Engineer: The binder covers the target's N-terminal strand, the helix after it, a nearby aromatic patch and the acidic C-terminal tail. The target is xanthine phosphoribosyltransferase from unclassified Pelagibacteraceae.

Target sequence: MKQVFLSYHDIHTDCIKLAKLIKKKYKPKKLILISRGGLIPGSIIANYLGIQDIDVIALKTYSDRKKNTDIKIFKRIKSEKKLVVIDDLVDSGDTAKIVKDMMPNSKFVVLYAKTSGKKQADLHLYDFKDKDWLVFPWEQD

Starting 77-residue minibinder: DREARELQEELSYKFRDSGARVFLSRDSDEDKEVSVTIKVLPGETVSDEDLAEIIKQIREIAARNKKFRLEEIAVEN

Predicted starting complex, target first:
């Protein structure tokens, strides 16, 4: 397993690059941040784009509530159009699949994509191999 | 590893305006040997001369670091 180290400067710079692409391609009015990995990148991107309409989703609770509560959340999100969902990394693509099921018209956007999950993201900045272990600057040893 | 993150921070800051993105890596069973990958985004232009200078500076930064030994520098697109 190969550790790949990321600094806060890396994250900030990459988030600005990604935000410019998001603006060009999608012009979103609202961001959905995937807890926890999407919180720091999403905040930087939202600030750059001037977006104040931000929600956070913790996906464990979504799969537990799949019956009746999905309809309410799903409808509110769909009505806002131009919805972009932010996470830091797509690995297996499992998160992306849940997001697309929940919000079929959303765009799932990440900074980094591993080979196995790459096709599940609508937009990403850098590719990594499946054996790469990305060490984010907010993670402890 | 705090020391590895500090070295990555130094590398990323040094090359922040170069058009190239630099990633420090280490095998998880290694202690002192590190590698560097230089990635150039599609649409960015980094001349061969600029790339050679980046590689030279990476070697100089790594040589100053007493904790790590540079194993490899790779260039990817």
């Amino acid at each position: 397993m190969k550790q790949v180290f990321l600094s806060y400067h890396d994250i900030h710079t990459d988030c600005i690059k990604l935000a410019k692409l998001i603006k060009k391609k999608y012009k979103p009015k609202k961001l959905i941040l995937i807890s926890r990995g999407g919180l720091i990148p999403g905040s930087i991107i939202a600030n750059y784009l001037g977006i104040q309409d931000i929600d956070v989703i913790a996906l464990k609770t979504y799969s537990d509530r799949k019956k009746n509560t999905d309809i309410k959340i799903f409808k509110r999100i769909k009505s806002e159009k131009k919805l972009v969902v932010i996470d830091d990394l797509v690995d297996s693509g499992d998160t992306a699949k849940i997001v697309k099921d929940m919000m079929p018209n959303s765009k799932f956007v990440v900074l980094y994509a591993k080979t196995s999950g790459k096709k599940q993201a609508d937009l990403h900045l850098y590719d990594f191999k499946d054996k790469d272990w990305l060490v984010f600057p907010w993670e402890q040893d | 590893d705090r020391e590895a993150r500090e070295l990555q921070e130094e590398l990323s800051y040094k090359f922040r305006d170069s058009g190239a993105r630099v990633f420090l890596s280490r095998d998880s069973d290694e202690d002192k040997e590190v590698s560097v990958t230089i990635k150039v985004l599609p649409g960015e232009t980094v001349s061969d001369e600029d790339l050679a200078e980046i590689i030279k500076q990476i070697r100089e930064i790594a040589a100053r670091n007493k904790k790590f030994r540079l194993e490899e520098i790779a260039v990817e697109n």

Analyst: All structures here, and all verdicts on binding, are computed rather than measured.

Engineer: Does the binder edit p.Ser12Arg damage the interface?

Analyst: No, predicted binding holds. This first-helix position trades a hydrogen bond to target Asp10 for packing against His9 and Asp10. The start remains the working design.

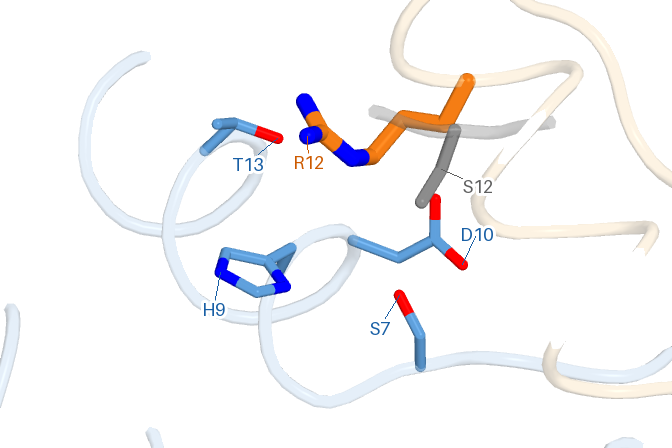
The edit p.Ser12Arg near target His9 and Asp10, with the old side chain gray, the new orange and target residues blue. The close-ups each come from a single predicted structure, whose polar contacts are dashed; the text goes by what most predictions agree on, which may be fewer bonds.

Engineer: Does p.Gln8Ser/p.Leu24Asn/p.Leu41Phe outperform the working design?

Analyst: No, it is predicted to underperform badly. Binder position 8 loses its packing against target Phe5 and its bond to Asp10. In the binder's sheet, position 24 loses backbone pairing with target Phe5, and position 41 leaves target Leu125. Any of these could matter.

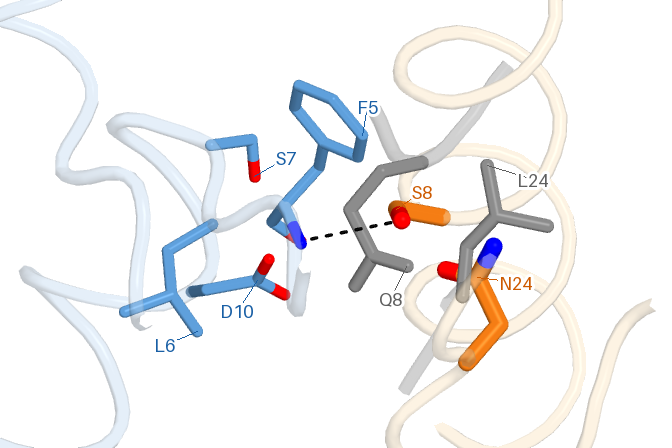
The edits p.Gln8Ser/p.Leu24Asn near target Phe5 and Asp10.

Engineer: What is the expected effect of p.Gln8Ile?

Analyst: It is expected to enhance binding. This helix position gives up its bond to target Asp10 but now lies against Phe5, Leu6 and Ser7, while binder Glu9 gains backbone bonds to target Tyr8 and His9. A branched nonpolar side chain may seat the helix better. This becomes the working design.

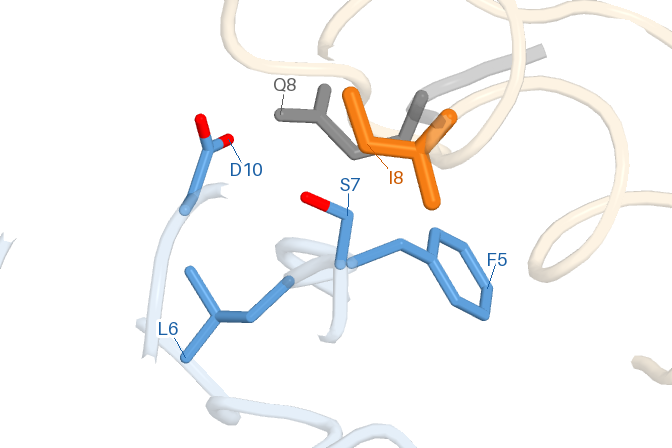
The edit p.Gln8Ile beside target Phe5, Leu6 and Ser7.

Engineer: Does p.Phe23His/p.Leu24Phe/p.Arg26Tyr reduce binding?

Analyst: Yes, predicted binding falls sharply. On the binder's first strand, Tyr26 loses arginine's hydrogen bonds to target Gln3, and position 24 stops packing against target Phe5. Looser strand pairing is a plausible cause.

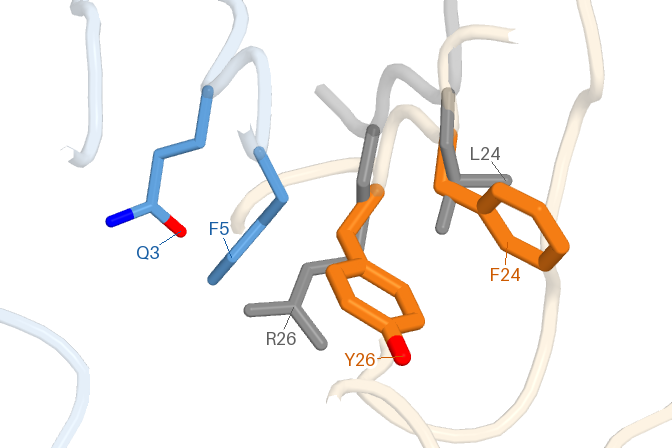
The edits p.Leu24Phe/p.Arg26Tyr near target Gln3 and Phe5.

Engineer: Does p.Asp1Gln/p.Ser12Gly/p.Asp27Ala make the binder stick better?

Analyst: No, modelled binding worsens. Binder position 1 loses its backbone bond to target Asp141, and binder Gly12 lacks serine's bonds to target Ser7 and Asp10. Glycine may also destabilize the helix.

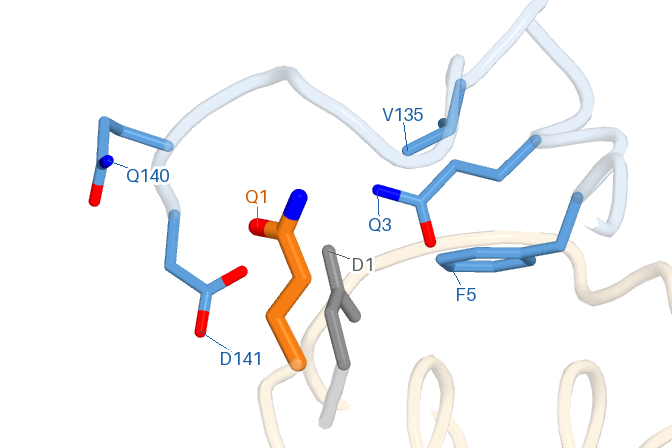
The edit p.Asp1Gln near target Phe5 and Asp141.

Engineer: Does p.Arg21Asp/p.Phe23Tyr/p.Leu24Val damage the interface?

Analyst: Yes, binding is predicted to suffer. Binder strand position 21 replaces salt bridges to target Asp10 and Asp14 with a like charge beside them. Binder Tyr23 gains packing and Val24 loses some, so charge cannot take sole blame.

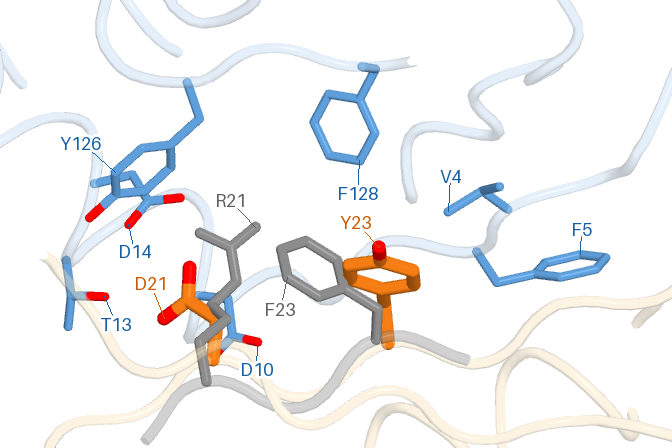
The edits p.Arg21Asp/p.Phe23Tyr near target Asp10, Asp14 and Phe128.

Engineer: Does p.Asp1Leu/p.Arg2Glu/p.Ser12Phe outperform the working design?

Analyst: No, it underperforms in the prediction. Binder Leu1 lets go of target Phe5 and Asp141, binder Glu2 makes no lasting contact, and Phe12 cannot supply serine's hydrogen bonds.

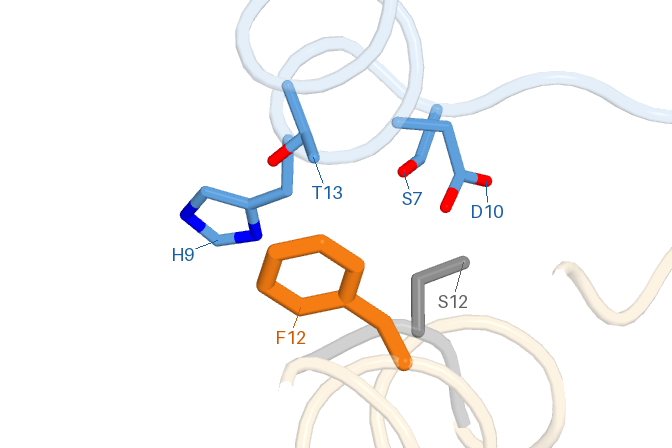
The edit p.Ser12Phe beside target His9 and Asp10.

Engineer: What should I expect from p.Asp1Asn/p.Arg5Lys/p.Arg21Glu?

Analyst: Enhanced binding is expected. Binder Asn1 removes a negative charge beside target Asp141, and binder Lys5 keeps the salt bridge there while adding packing against target Phe5 and Pro137. Binder Glu21 faces the acidic target Asp10 and Asp14 but pairs with Lys17. No edit is isolated, and all three enter the working design.

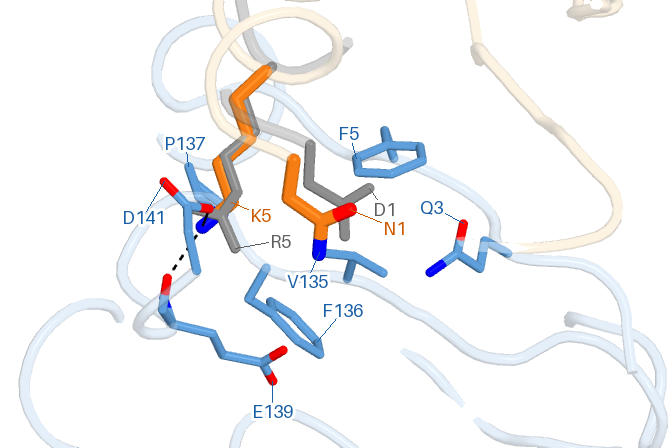
The edits p.Asp1Asn/p.Arg5Lys near target Phe5, Pro137 and Asp141.

Engineer: Does p.Arg26Phe reduce binding?

Analyst: Yes, the predicted drop is large. Backbone pairing with target Gln3 and contact with Phe5 survive, but the side chain's bond and packing with Gln3 go, as does binder Asp29's bond to it. Arginine's polar reach appears to matter here.

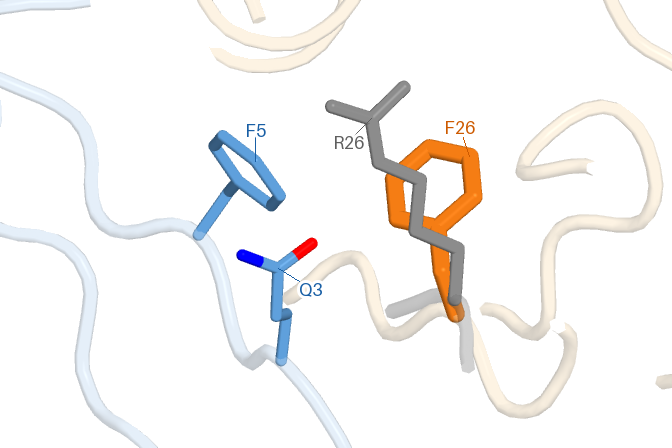
The edit p.Arg26Phe beside target Gln3 and Phe5.

Engineer: Does p.Ala4Arg/p.Glu9Gln/p.Arg16Lys give a tighter grip?

Analyst: No, predicted binding is far worse. Binder Ala4 had rested on target Phe5, with binder Glu9 and Arg16 at the start of the target helix. The variant cannot be placed reliably, so new contacts offer no explanation.

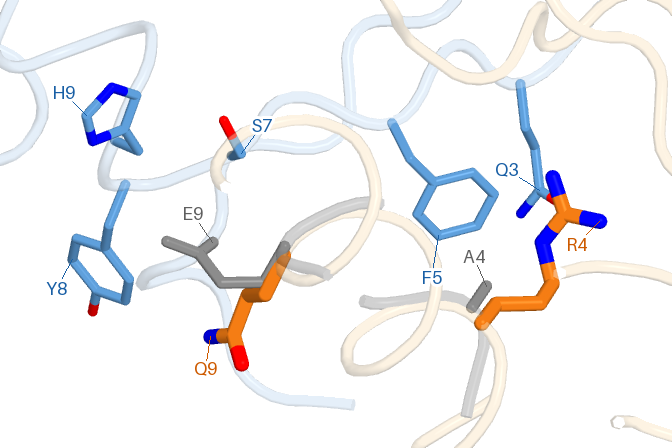
The edits p.Ala4Arg/p.Glu9Gln, overlaid on the earlier design's pose, near target Phe5, Tyr8 and His9.

Engineer: Does p.Ser12Thr/p.Leu24Ile/p.Arg26Tyr harm the interface?

Analyst: Yes, predicted binding suffers greatly, and the binder's position is again uncertain. Losing binder Arg26's hold on target Gln3 would fit the earlier variants, but that is an inference.

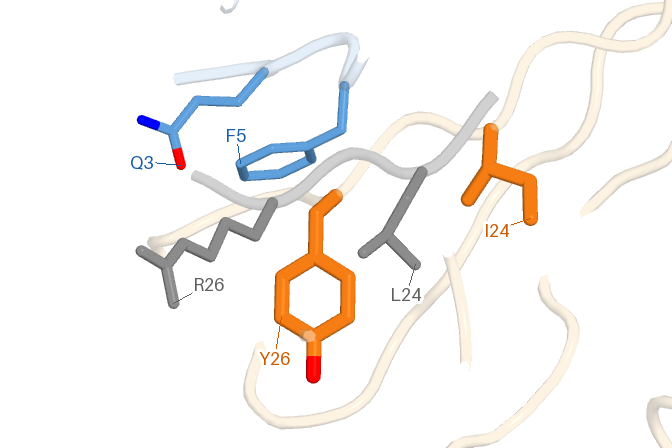
The edits p.Leu24Ile/p.Arg26Tyr with target Gln3 and Phe5.

Engineer: Is it correct that p.Glu21Arg/p.Leu41Phe/p.Ala62Ile outperforms the working design?

Analyst: Yes, it is predicted to. Binder Arg21 regains salt bridges to target Asp10 and Asp14 and touches Tyr126. Binder Phe41 meets that tyrosine as leucine did, while Ile62, in the second helix, has no stable target contact. Charge matching may help, though the edits are not separated. All three join the working design.

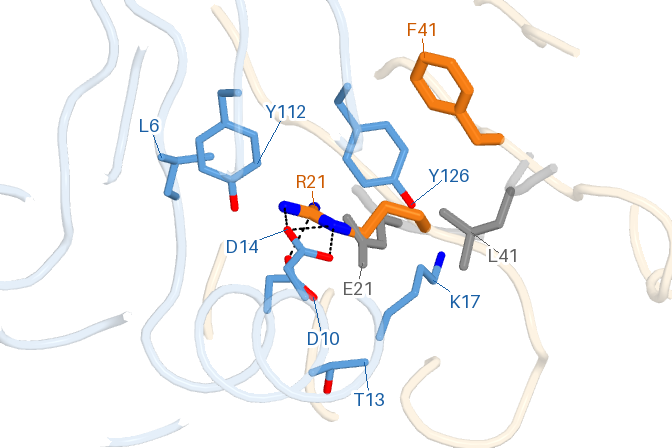
The edits p.Glu21Arg/p.Leu41Phe near target Asp10, Asp14 and Tyr126.

Engineer: What is the expected effect of p.Ile8Asn/p.Arg16Tyr/p.Asp27Tyr?

Analyst: It is expected to diminish binding. Binder Asn8 bonds to target Phe5 and Asp10 but loses packing against Ser7. Binder Tyr16 still meets target His9, and binder Tyr27 reaches target Lys2. The new contacts apparently do not repay what is lost.

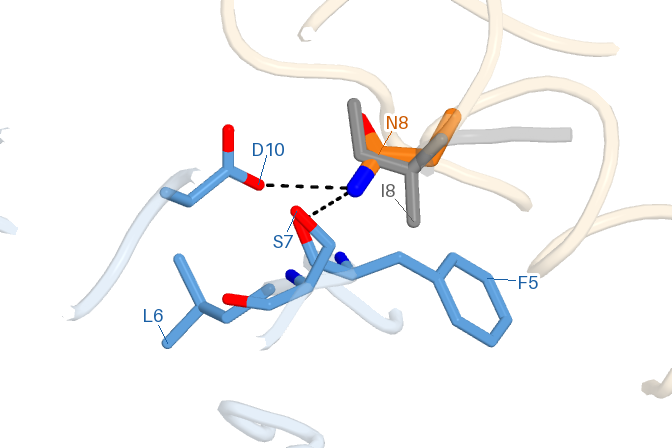
The edit p.Ile8Asn near target Phe5, Ser7 and Asp10.

Engineer: Does p.Ser12Ala reduce binding?

Analyst: No, computed binding holds. Alanine stays against target His9 without bonding to Ser7 or Asp10, suggesting those bonds are dispensable. The working design keeps serine.

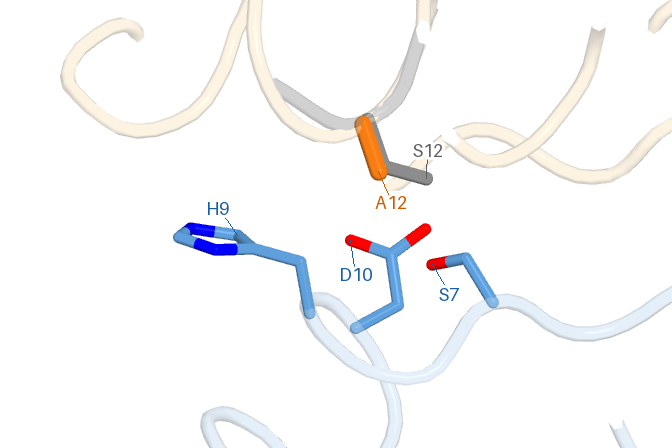
The edit p.Ser12Ala near target Ser7, His9 and Asp10.

Engineer: Does p.Asp31Ser make the binder stick better?

Analyst: No, predicted binding stays roughly where it was. Neither residue in this binder loop engages the target consistently, and the edit is not kept.

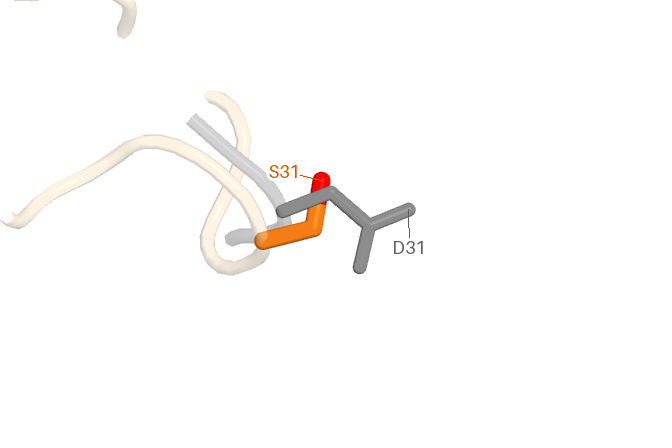
The edit p.Asp31Ser, with no target residue close enough to draw.

Engineer: Does p.Ile8Arg damage the interface?

Analyst: Yes, modelled binding suffers severely, despite a new salt bridge to target Asp10 and a bond to the Leu6 backbone. Binder Asn1 loses contact with target Asp141, and binder Lys5 with target Phe5 and Glu139. The long side chain may unseat the start of the helix.

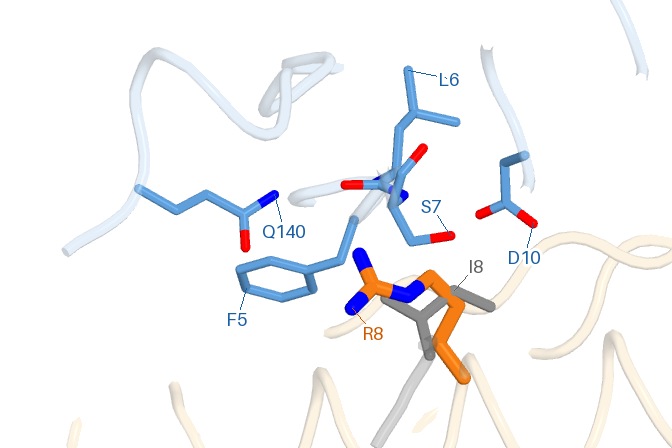
The edit p.Ile8Arg near target Phe5, Leu6 and Asp10.

Engineer: Does p.Asp27Glu outperform the working design?

Analyst: No, predicted performance is on par. Either acid at this strand position only grazes target Met1 and Lys2. Aspartate stays.

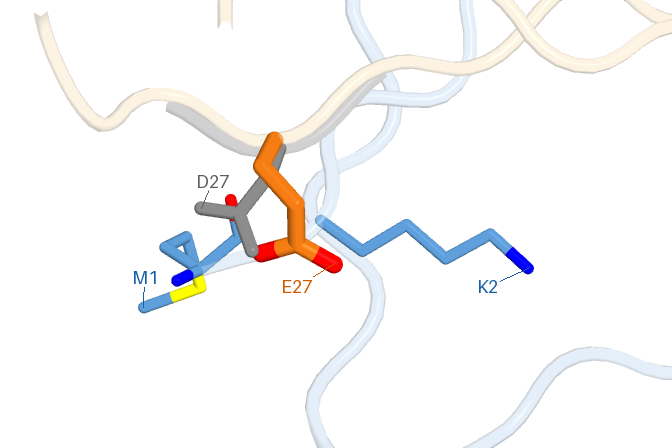
The edit p.Asp27Glu near target Met1 and Lys2.

Engineer: What should p.Ala4Val/p.Ile8Met/p.Ile58Val do to binding?

Analyst: Weaker binding is expected. Binder Val4 still meets target Phe5, binder Met8 adds target Leu6, and binder Val58 stays out of the interface. However, binder Glu9 loses contacts with target Tyr8 and His9, which may contribute.

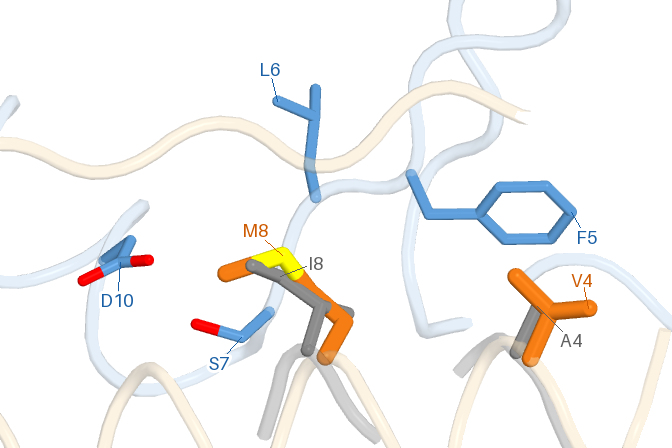
The edits p.Ala4Val/p.Ile8Met near target Phe5, Leu6 and Ser7.

Engineer: Does p.Ile8Met alone reduce binding?

Analyst: Yes, it lowers predicted binding. Methionine again adds target Leu6, but binder Glu9 loses its bond to target His9, and binder Phe41 leaves target Tyr126. Shape seems to matter as well as nonpolar character.

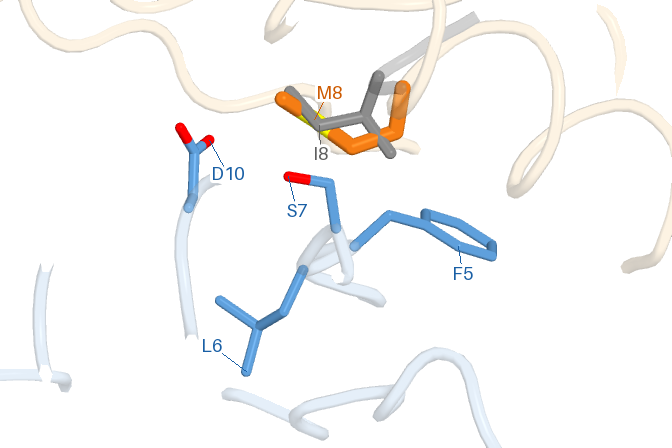
The edit p.Ile8Met beside target Phe5, Leu6 and Ser7.

Engineer: Which design is best overall?

Analyst: The one carrying p.Asp1Asn/p.Arg5Lys/p.Gln8Ile/p.Leu41Phe/p.Ala62Ile. It is predicted to bind far better than the start, with a confidently modelled interface.

Final sequence: NREAKELIEELSYKFRDSGARVFLSRDSDEDKEVSVTIKVFPGETVSDEDLAEIIKQIREIIARNKKFRLEEIAVEN

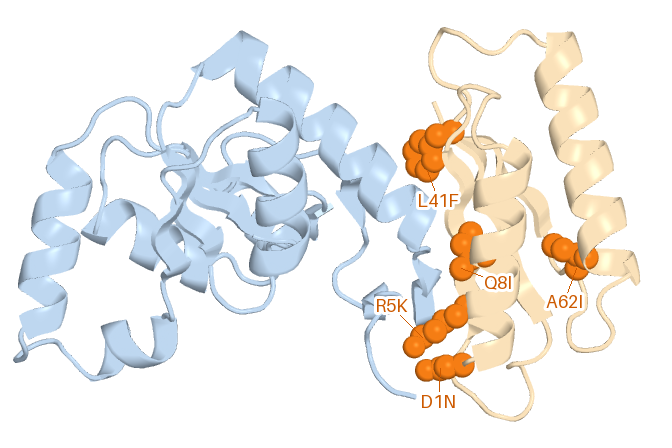
The whole final complex, target pale blue and binder pale orange, with side chains that differ from the start as orange spheres.

Engineer: What does this target want from a binder?

Analyst: The predictions favor a helix and a strand enclosing target Phe5, with binder Leu24, Arg26 and Ser28 pairing along the target's N-terminal backbone. The clearest preferences are binder Ile8, branched and nonpolar against target Phe5 and Ser7, and binder Arg26, long and polar toward target Gln3.

Grouped edits give less certain support to neutral Asn1 and positive Lys5 on the binder beside the acidic tail, and to binder Arg21 facing target Asp10 and Asp14, although glutamate there also appears in an improved variant. In the model, binder Glu9 caps the target helix, and binder Phe23 and Phe41 cover the aromatic patch. Binder positions 12, 27 and 31 tolerate the single edits tried.

The predictions disfavor arginine or methionine at binder position 8, aromatic rings at 26, and edits that add a local contact while loosening the rest of the interface.